# Tuning an antibody against an HMA domain-containing protein

The starting design is an antibody Fv that sits on a mostly helical face of its target, an HMA domain-containing protein. All structures and binding effects described here come from computation rather than experiment.

Target: MTSHRYEFRIAGHLAPSTREAFEGMTVRDAPPETVVRGTVVDDAHLHGVLALIQDLGLQVVAVQRVED

Starting design: VH: EVQLVESGPALVKPTQTLTLTCSFSGFSLSTSSVGVSWIRQPPGKALEWLALIGDLGEGDYITYSSSLKTRLTISKDTSKSQVVLTMTNMDPVDTATYYCARFIFRVYPLNLYFDLWGRGTLVTVSS VL: QPVLTQPPSASGTPGQRVTISCSGSSSNIGRRAVSWYQQVPGTAPKLLIYGNNKRPSGVPDRFSGSKSATSASLAISGLQSEDEADYYCAASEASKPLRAVFGGGTKLTVL

Structure prediction before any mutation:
């Protein structure tokens, strides 16, 4: 199983109530976006984070695999 | 002390609309990734998940059971610490204990779970 | 016909180890973590396990969970008479992480 680091850029500001769901990742404001960055352990995990963002009604602006 | 308490009618006639209220205390929907869900259990039968609602800051996020979504509406009043479930066109097969529960969701591992439950309220649907 | 399949019953004697299975698919357990709930008759369900194998505060360590592929298992070691209850697994859907499904439940009898 190969993990990689990913950056998810989400339109808008993530309210405090949604930020805790990304425990273990870094969440920072970068207006007009919120940037969530952390380790994704496999493809199922990647899909799951994207599905959660969508299920919350949020818009994914970009997803990038990143270096340390 | 964290609790959730269900309230609503004990008896509903077929075709009527059921309205249930979950009053909760000891936590806020606006400060953590928690929300409130409704789950029901017909007498002697399995748990069935119905719906959930949580806070996005500006607006709510809501998910319904796929099989019941046309009959369900869930809403919240954050100032009253209440969540309300409405279920239309009640039928005797909808007789069940209705629970409200707090849910938590996380991305690692990706999971949704119900860490606190109300005592439940029995709703009987009968002529 | 619940989406998650559990045996309808299980039994054990005090002091023994019992396992309860929960079978799903790639549309749920295969991609999402499992939680387990205990329901003593006449009471509300109580969380036992979340995140496949984590115990909330107050749940004894004789309760443990595991997952492999599309199946999950709850193990109860050192079985006690108070463990007689119904047990439910749950997971969310792979495509909709905020949509939950429960197993059909397992009635555990302590002999």
């Amino acid at each position: 199983m190969t993990s990689h680091r990913y950056e998810f850029r989400i339109a808008g500001h993530l309210a405090p109530s949604t930020r805790e769901a990304f425990e273990g990742m870094t969440v920072r404001d970068a207006p007009p976006e919120t940037v969530v960055r952390g380790t994704v352990v496999d493809d199922a995990h990647l899909h799951g984070v994207l599905a959660l963002i969508q299920d919350l009604g949020l818009q994914v602006v970009a997803v990038q695999r990143v270096e340390d | 002390e964290v609790q959730l308490v269900e309230s609503g009618p004990a008896l509903v006639k077929p075709t009527q609309t059921l309205t249930l209220t979950c009053s909760f205390s000891g936590f806020s929907l606006s400060t953590s990734s928690v929300g409130v869900s409704w789950i029901r259990q017909p007498p002697g039968k399995a748990l069935e998940w119905l719906a959930l609602i949580g806070d996005l800051g500006e607006g709510d996020y809501i998910t319904y059971s796929s099989s019941l979504k046309t009959r369900l509406t869930i809403s919240k009043d954050t100032s009253k610490s209440q969540v309300v479930l409405t279920m239309t066109n009640m039928d005797p097969v909808d007789t069940a204990t209705y629970y409200c529960a707090r849910f938590i969701f996380r991305v690692y591992p990706l999971n949704l779970y119900f860490d606190l439950w109300g005592r439940g309220t029995l709703v009987t649907v009968s002529s | 016909q619940p989406v998650l399949t559990q045996p309808p019953s299980a039994s054990g004697t005090p002091g023994q180890r019992v396992t309860i299975s929960c079978s799903g698919s790639s549309s749920n357990i295969g991609r999402r973590a499992v939680s387990w709930y205990q329901q003593v008759p006449g009471t509300a369900p109580k969380l036992l396990i979340y995140g496949n194998n984590k115990r909330p505060s107050g749940v004894p360590d004789r309760f443990s969970g595991s997952k492999s592929a599309t199946s999950a298992s709850l193990a109860i070691s050192g079985l006690q008479s108070e463990d007689e209850a119904d047990y439910y697994c749950a997971a969310s859907e792979a495509s909709k992480p905020l949509r939950a499904v429960f197993g059909g439940g397992t009635k555990l009898t302590v002999l």

Numbering is sequential along each chain, and antibody residues are marked heavy or light. In CDR-H3, heavy Phe105 lies against target Ala21, Leu52 and Leu56, while heavy Arg106 forms salt bridges with target Glu20 and Glu23. CDR-L3 covers the helix around target Asp55, and CDR-H1 and CDR-H2 reach target Ser17. Each mutant is compared with the baseline, the best design so far.

## CDR-H3 and the neighboring light loops

Problem: What does heavy V107I do?

Solution: It is expected to hurt. Valine packs against target Ala21 and Phe22, and its backbone hydrogen-bonds to target Ala21 and His45. Isoleucine yields no reliable pose, perhaps because its extra carbon crowds this spot.

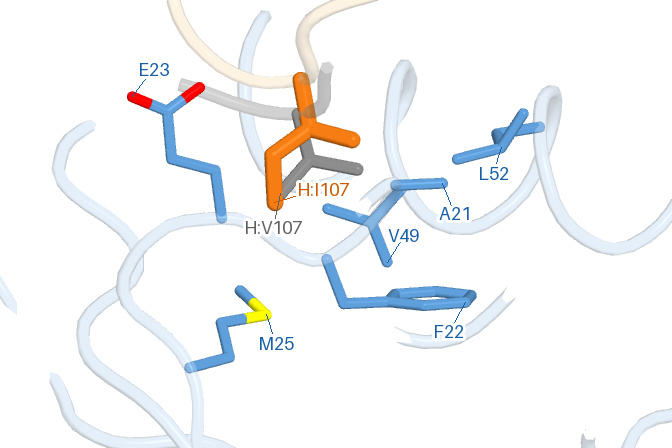
Heavy V107I near target Ala21 and Phe22, with the old side chain gray, the new orange and target residues blue. In every panel, a dashed line is a polar contact in that particular model; the description keeps to bonds found in a majority of the models.

Problem: How does heavy L110V fare?

Solution: It is predicted to improve binding and becomes the baseline. Leucine rests on target Gly48, whereas valine also meets Val49. Light Arg32 gains hydrogen bonds to target Ala44 and His47, suggesting that the shorter side chain allows a closer approach.

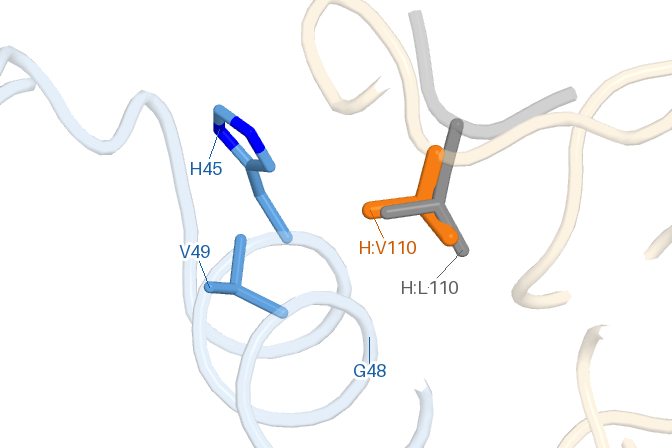
Heavy L110V beside target Gly48 and Val49.

Problem: What about light R31W/S95I?

Solution: The pair scores above the baseline and is kept. Light Arg31 touches target Ala44, while the broad tryptophan ring also covers Asp43 and His47. Light position 95 only grazes the target either way. This mutant alone cannot apportion the credit.

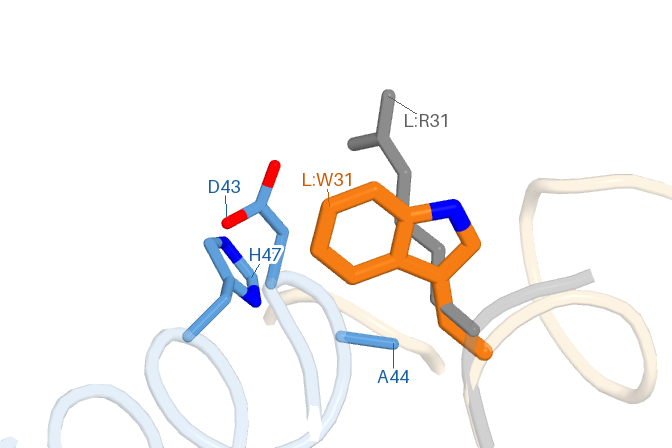
Light R31W with target Asp43, Ala44 and His47.

## Around CDR-H1 and CDR-H2

Problem: What follows from heavy S30V/V34H/D55L with light I95W?

Solution: Binding is predicted to weaken greatly. Heavy Leu55 meets target Ala15, its backbone hydrogen bond shifting from target Ser17 to Thr18, and light Trp95 reaches target His47. However, heavy Val107 loses target Met25 and His45, which may outweigh these gains.

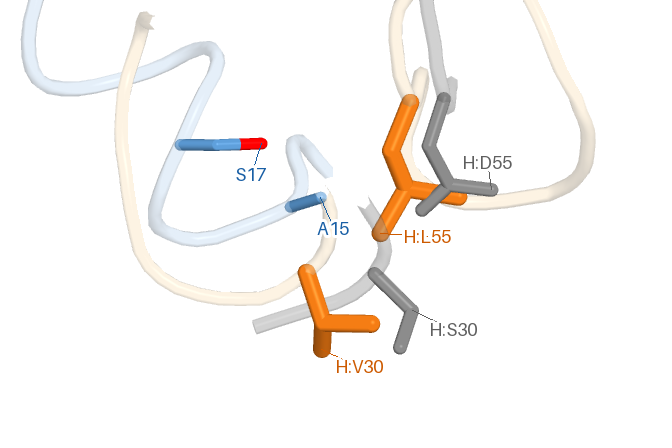
Heavy S30V/D55L near target Ala15 and Ser17.

Problem: Does heavy G35D help or hurt?

Solution: It is expected to hurt. Unlike glycine, aspartate hydrogen-bonds to target Ser17, but heavy Asp55 loses its own bond to that residue and heavy Val107 leaves target Met25. A new hydrogen bond need not be a net gain.

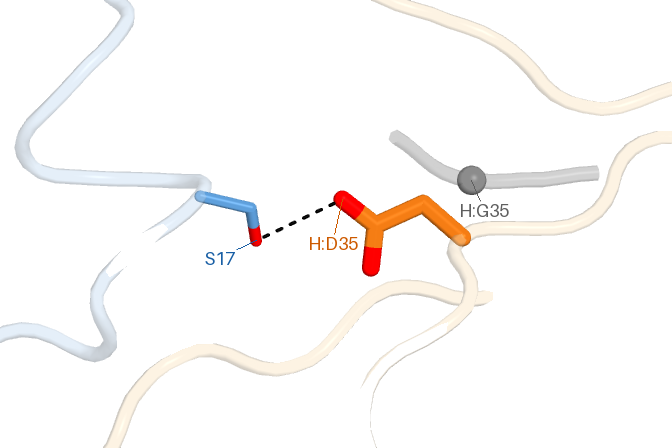
Heavy G35D beside target Ser17.

Problem: How does heavy G54L compare?

Solution: It scores far below the baseline. Glycine has no lasting target contact, yet the leucine mutant cannot be placed reliably. The loop may need glycine's small size or backbone freedom.

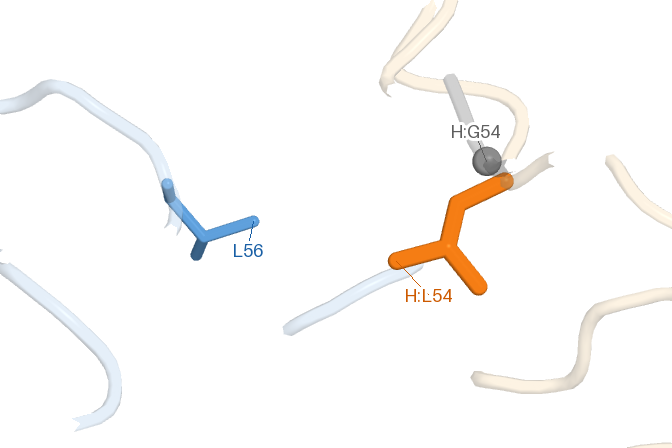
Heavy G54L near target Leu56.

Problem: What happens with heavy S32A/S33R/Y61W and light L98N?

Solution: They are predicted to impair binding severely, and the pose becomes uncertain. In the baseline, heavy Ser33 meets target Glu20, while heavy Tyr61 and light Leu98 share target Leu56. Added bulk or a polar asparagine on this hydrophobic patch could be responsible.

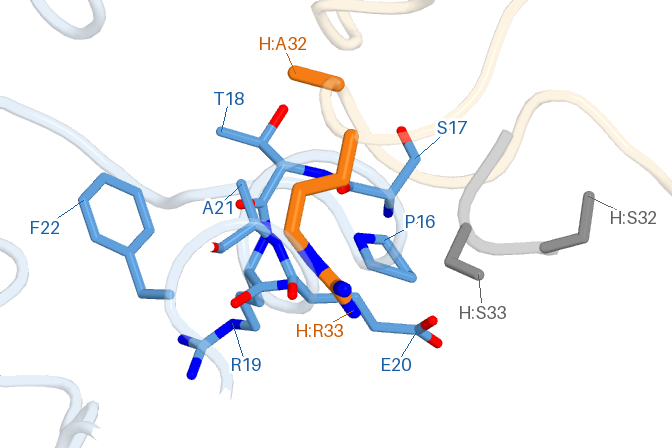
Heavy S32A/S33R, overlaid on the baseline pose, near target Ser17 and Glu20.

## CDR-L3 and the heavy loops

Problem: What does the reversion light I95S do?

Solution: It is far inferior by the score, so isoleucine stays. This isolates a predicted benefit of light Ile95, at least alongside light Trp31. Both isoleucine and serine merely brush target His47 and Ala51, so contacts do not explain it.

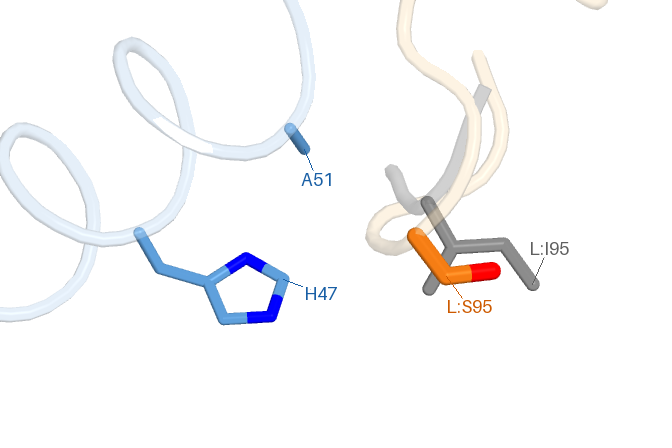
Light I95S with target His47 and Ala51.

Problem: How does heavy T31I/F105R/R106I/Y108F fare?

Solution: It scores far below the baseline, with no dependable pose. It removes heavy Arg106's salt bridges and heavy Tyr108's hydroxyl, the likely donor to target Thr39's backbone. It also puts charge where heavy Phe105 meets target leucines. Any of these could matter.

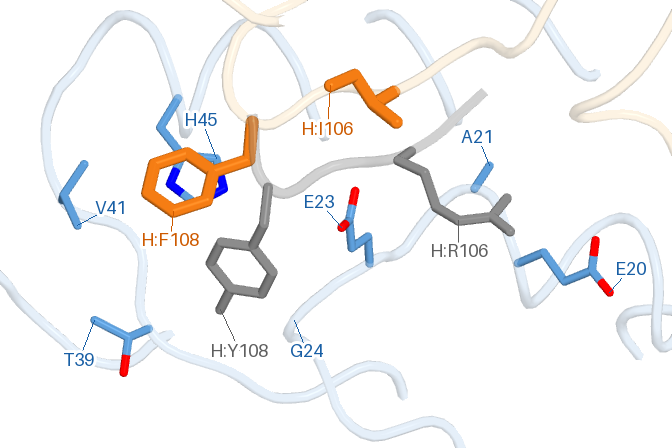
Heavy R106I/Y108F near target Glu20, Glu23 and Thr39.

Problem: What about heavy L56M/G57A/R106Y with light L98I?

Solution: This is expected to hurt greatly, and its placement is unresolved. Tyrosine cannot replace arginine's charge beside the target glutamates. The packing of heavy Leu56 on target Leu58, or light Leu98 on target Leu52, may also suffer.

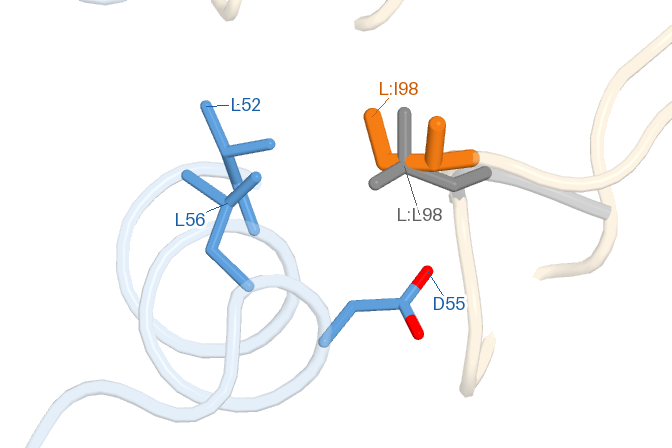
Light L98I beside target Leu52, Asp55 and Leu56.

Problem: What follows from heavy G35D/G57D/Y108S with light W31R?

Solution: The combination is predicted to strengthen binding and becomes the baseline. Where the glycines offer little contact, heavy Asp35 hydrogen-bonds to target Ser17 and heavy Asp57 to target His13. Heavy Phe105 also gains target Thr18. Meanwhile, heavy Ser108 gives up most of tyrosine's packing, and light Arg31 lacks tryptophan's contacts.

Since heavy G35D alone scores below the previous baseline, the gain seems to depend on its companions. The bond to target His13 is a plausible but unisolated contributor.

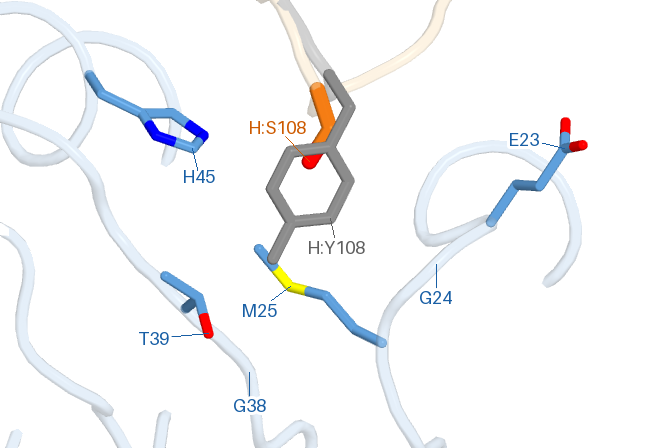
Heavy Y108S near target Glu23, Met25, Thr39 and His45.

## The helix around target Leu52 and its surroundings

Problem: How does light R32M/P97R compare?

Solution: It is far inferior by the score. Methionine loses light Arg32's hydrogen bond to target Ala44's backbone. Light Arg97 gains a backbone hydrogen bond to target Asp55 but lacks proline's packing on target Leu52, and no salt bridge appears to compensate.

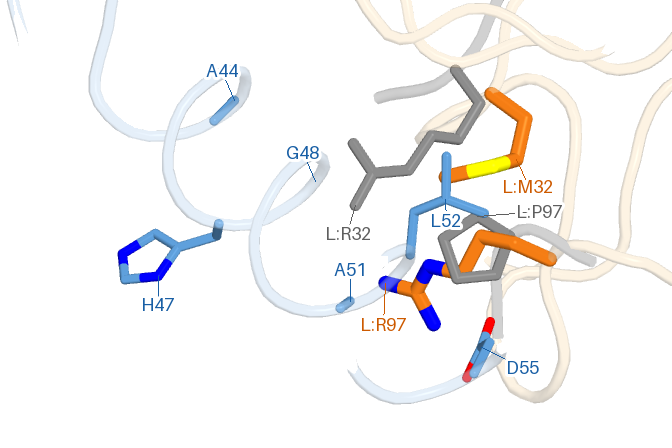
Light R32M/P97R with target Ala44, Leu52 and Asp55.

Problem: What does heavy D35G/L56P/R106N/V110I do?

Solution: It is predicted to weaken binding sharply, leaving no trustworthy pose. The side chains that bond to target Ser17 and Glu23 are gone. Proline may also distort CDR-H2, and isoleucine may crowd target Gly48.

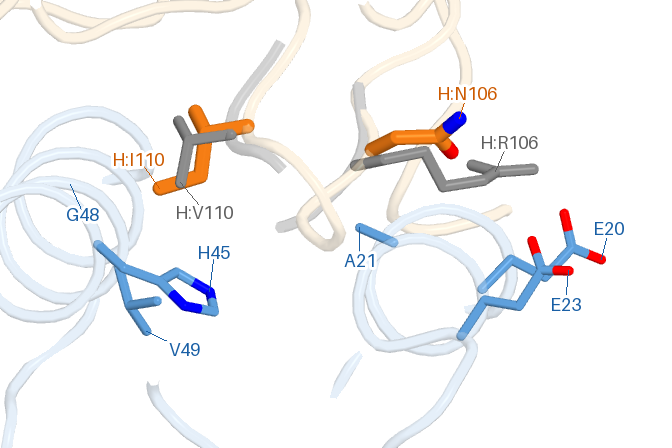
Heavy R106N/V110I, overlaid on the baseline pose, near target Glu23 and Gly48.

Problem: Does heavy D57E with light L98Y help or hurt?

Solution: The pair is expected to hurt greatly, and its pose is uncertain. Both side chains grow, so glutamate may overshoot aspartate's bond to target His13, and tyrosine may not fit leucine's place against target Leu52 and Leu56.

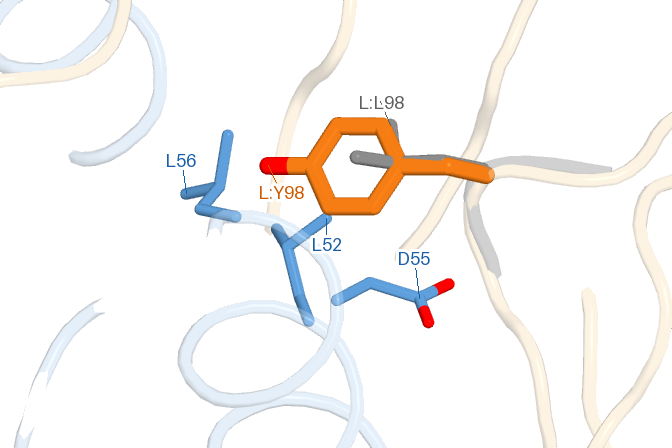
Light L98Y, overlaid on the baseline pose, beside target Leu52, Asp55 and Leu56.

Problem: What happens with heavy V110Y and light P97D?

Solution: They score below the baseline. Tyrosine reaches target Ala51 and Leu52, which light Pro97 formerly covered, and hydrogen-bonds to target Asp55. But valine's contact with target Val49 disappears, heavy Val107 loses target Met25 and His45, and light Asp97 may repel target Asp55.

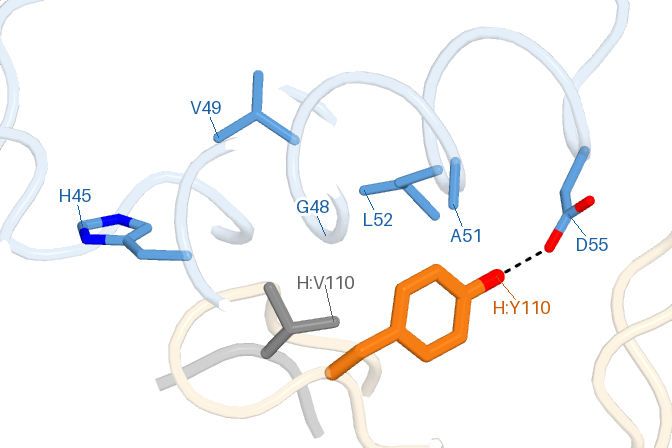
Heavy V110Y with target Gly48, Val49, Leu52 and Asp55.

Problem: How does heavy Y61V/S108T with light R32Y/I95L fare?

Solution: It is predicted to impair binding. Light Tyr32 loses arginine's hydrogen bond to target Ala44 and only skims the helix. The other mutated positions keep similar contacts, making that bond a suspect, though not a proven cause.

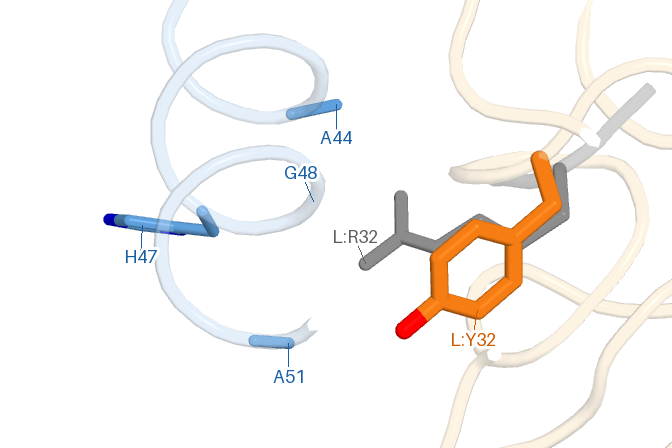
Light R32Y near target Ala44, Gly48 and Ala51.

## The CDR-H2 edge and the hydrophobic patch

Problem: What does heavy D55L do alone?

Solution: It is inferior by the score. Either side chain makes only glancing contact with target Ala15, Ser17 and Thr18, leaving the difference unexplained.

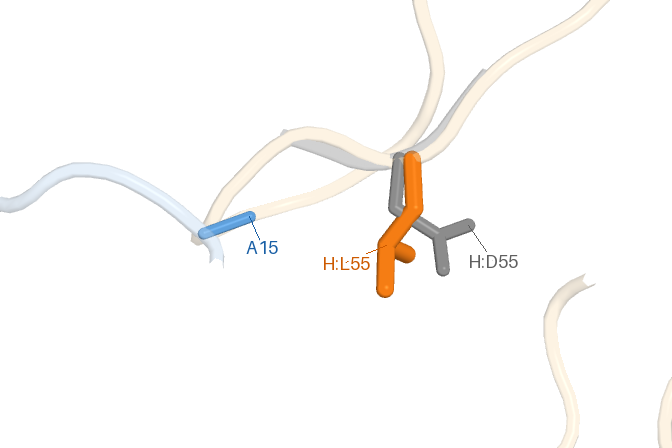
Heavy D55L beside target Ala15.

Problem: What about heavy F105L with light L98I?

Solution: Predicted binding weakens greatly. Heavy Leu105 keeps target Leu52 but loses phenylalanine's reach to Thr18, Ala21 and Leu56. Light Ile98 slips off target Leu52. Shape appears to matter here as well as hydrophobicity.

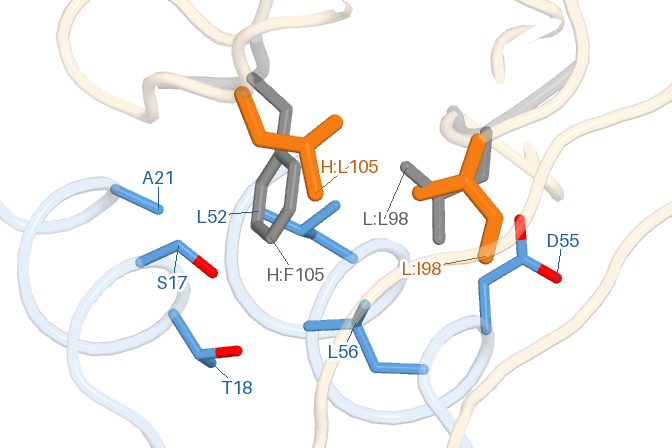
Heavy F105L and light L98I with target Thr18, Ala21, Leu52 and Leu56.

## The whole interface

The best design carries heavy G35D/G57D/Y108S/L110V and light S95I. It scores far above the start, and its interface is predicted with confidence.

Final design: VH: EVQLVESGPALVKPTQTLTLTCSFSGFSLSTSSVDVSWIRQPPGKALEWLALIGDLDEGDYITYSSSLKTRLTISKDTSKSQVVLTMTNMDPVDTATYYCARFIFRVSPVNLYFDLWGRGTLVTVSS VL: QPVLTQPPSASGTPGQRVTISCSGSSSNIGRRAVSWYQQVPGTAPKLLIYGNNKRPSGVPDRFSGSKSATSASLAISGLQSEDEADYYCAASEAIKPLRAVFGGGTKLTVL

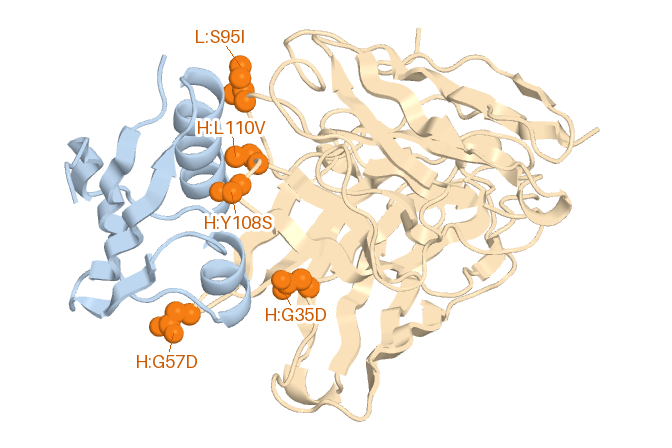
The final complex, with the target pale blue, the antibody pale orange and side chains that differ from the start as orange spheres.

The predictions favor closely fitted hydrophobic cover for target Leu52 and Leu56, supplied by aromatic heavy Phe105 together with light Pro97 and Leu98. They favor compact valines at heavy 107, against target Ala21 and Phe22, and at heavy 110, against target Gly48 and Val49. Light Ile95 is preferred to serine despite scant contact.

Around this core, the favored design pairs positive heavy Arg106 with target Glu23, light Arg32 with target Ala44's backbone, and short, polar heavy Asp57 with target His13. Support for these, as for the leucine patch, comes from combined mutations. Heavy Asp35 and Ser108 are likewise favored only as part of a set.

The predictions argue against enlarging heavy Gly54 or Val107 and against leucine at heavy 55. More tentatively, they disfavor removing the contacting arginines or placing polar and charged side chains against the target's leucines.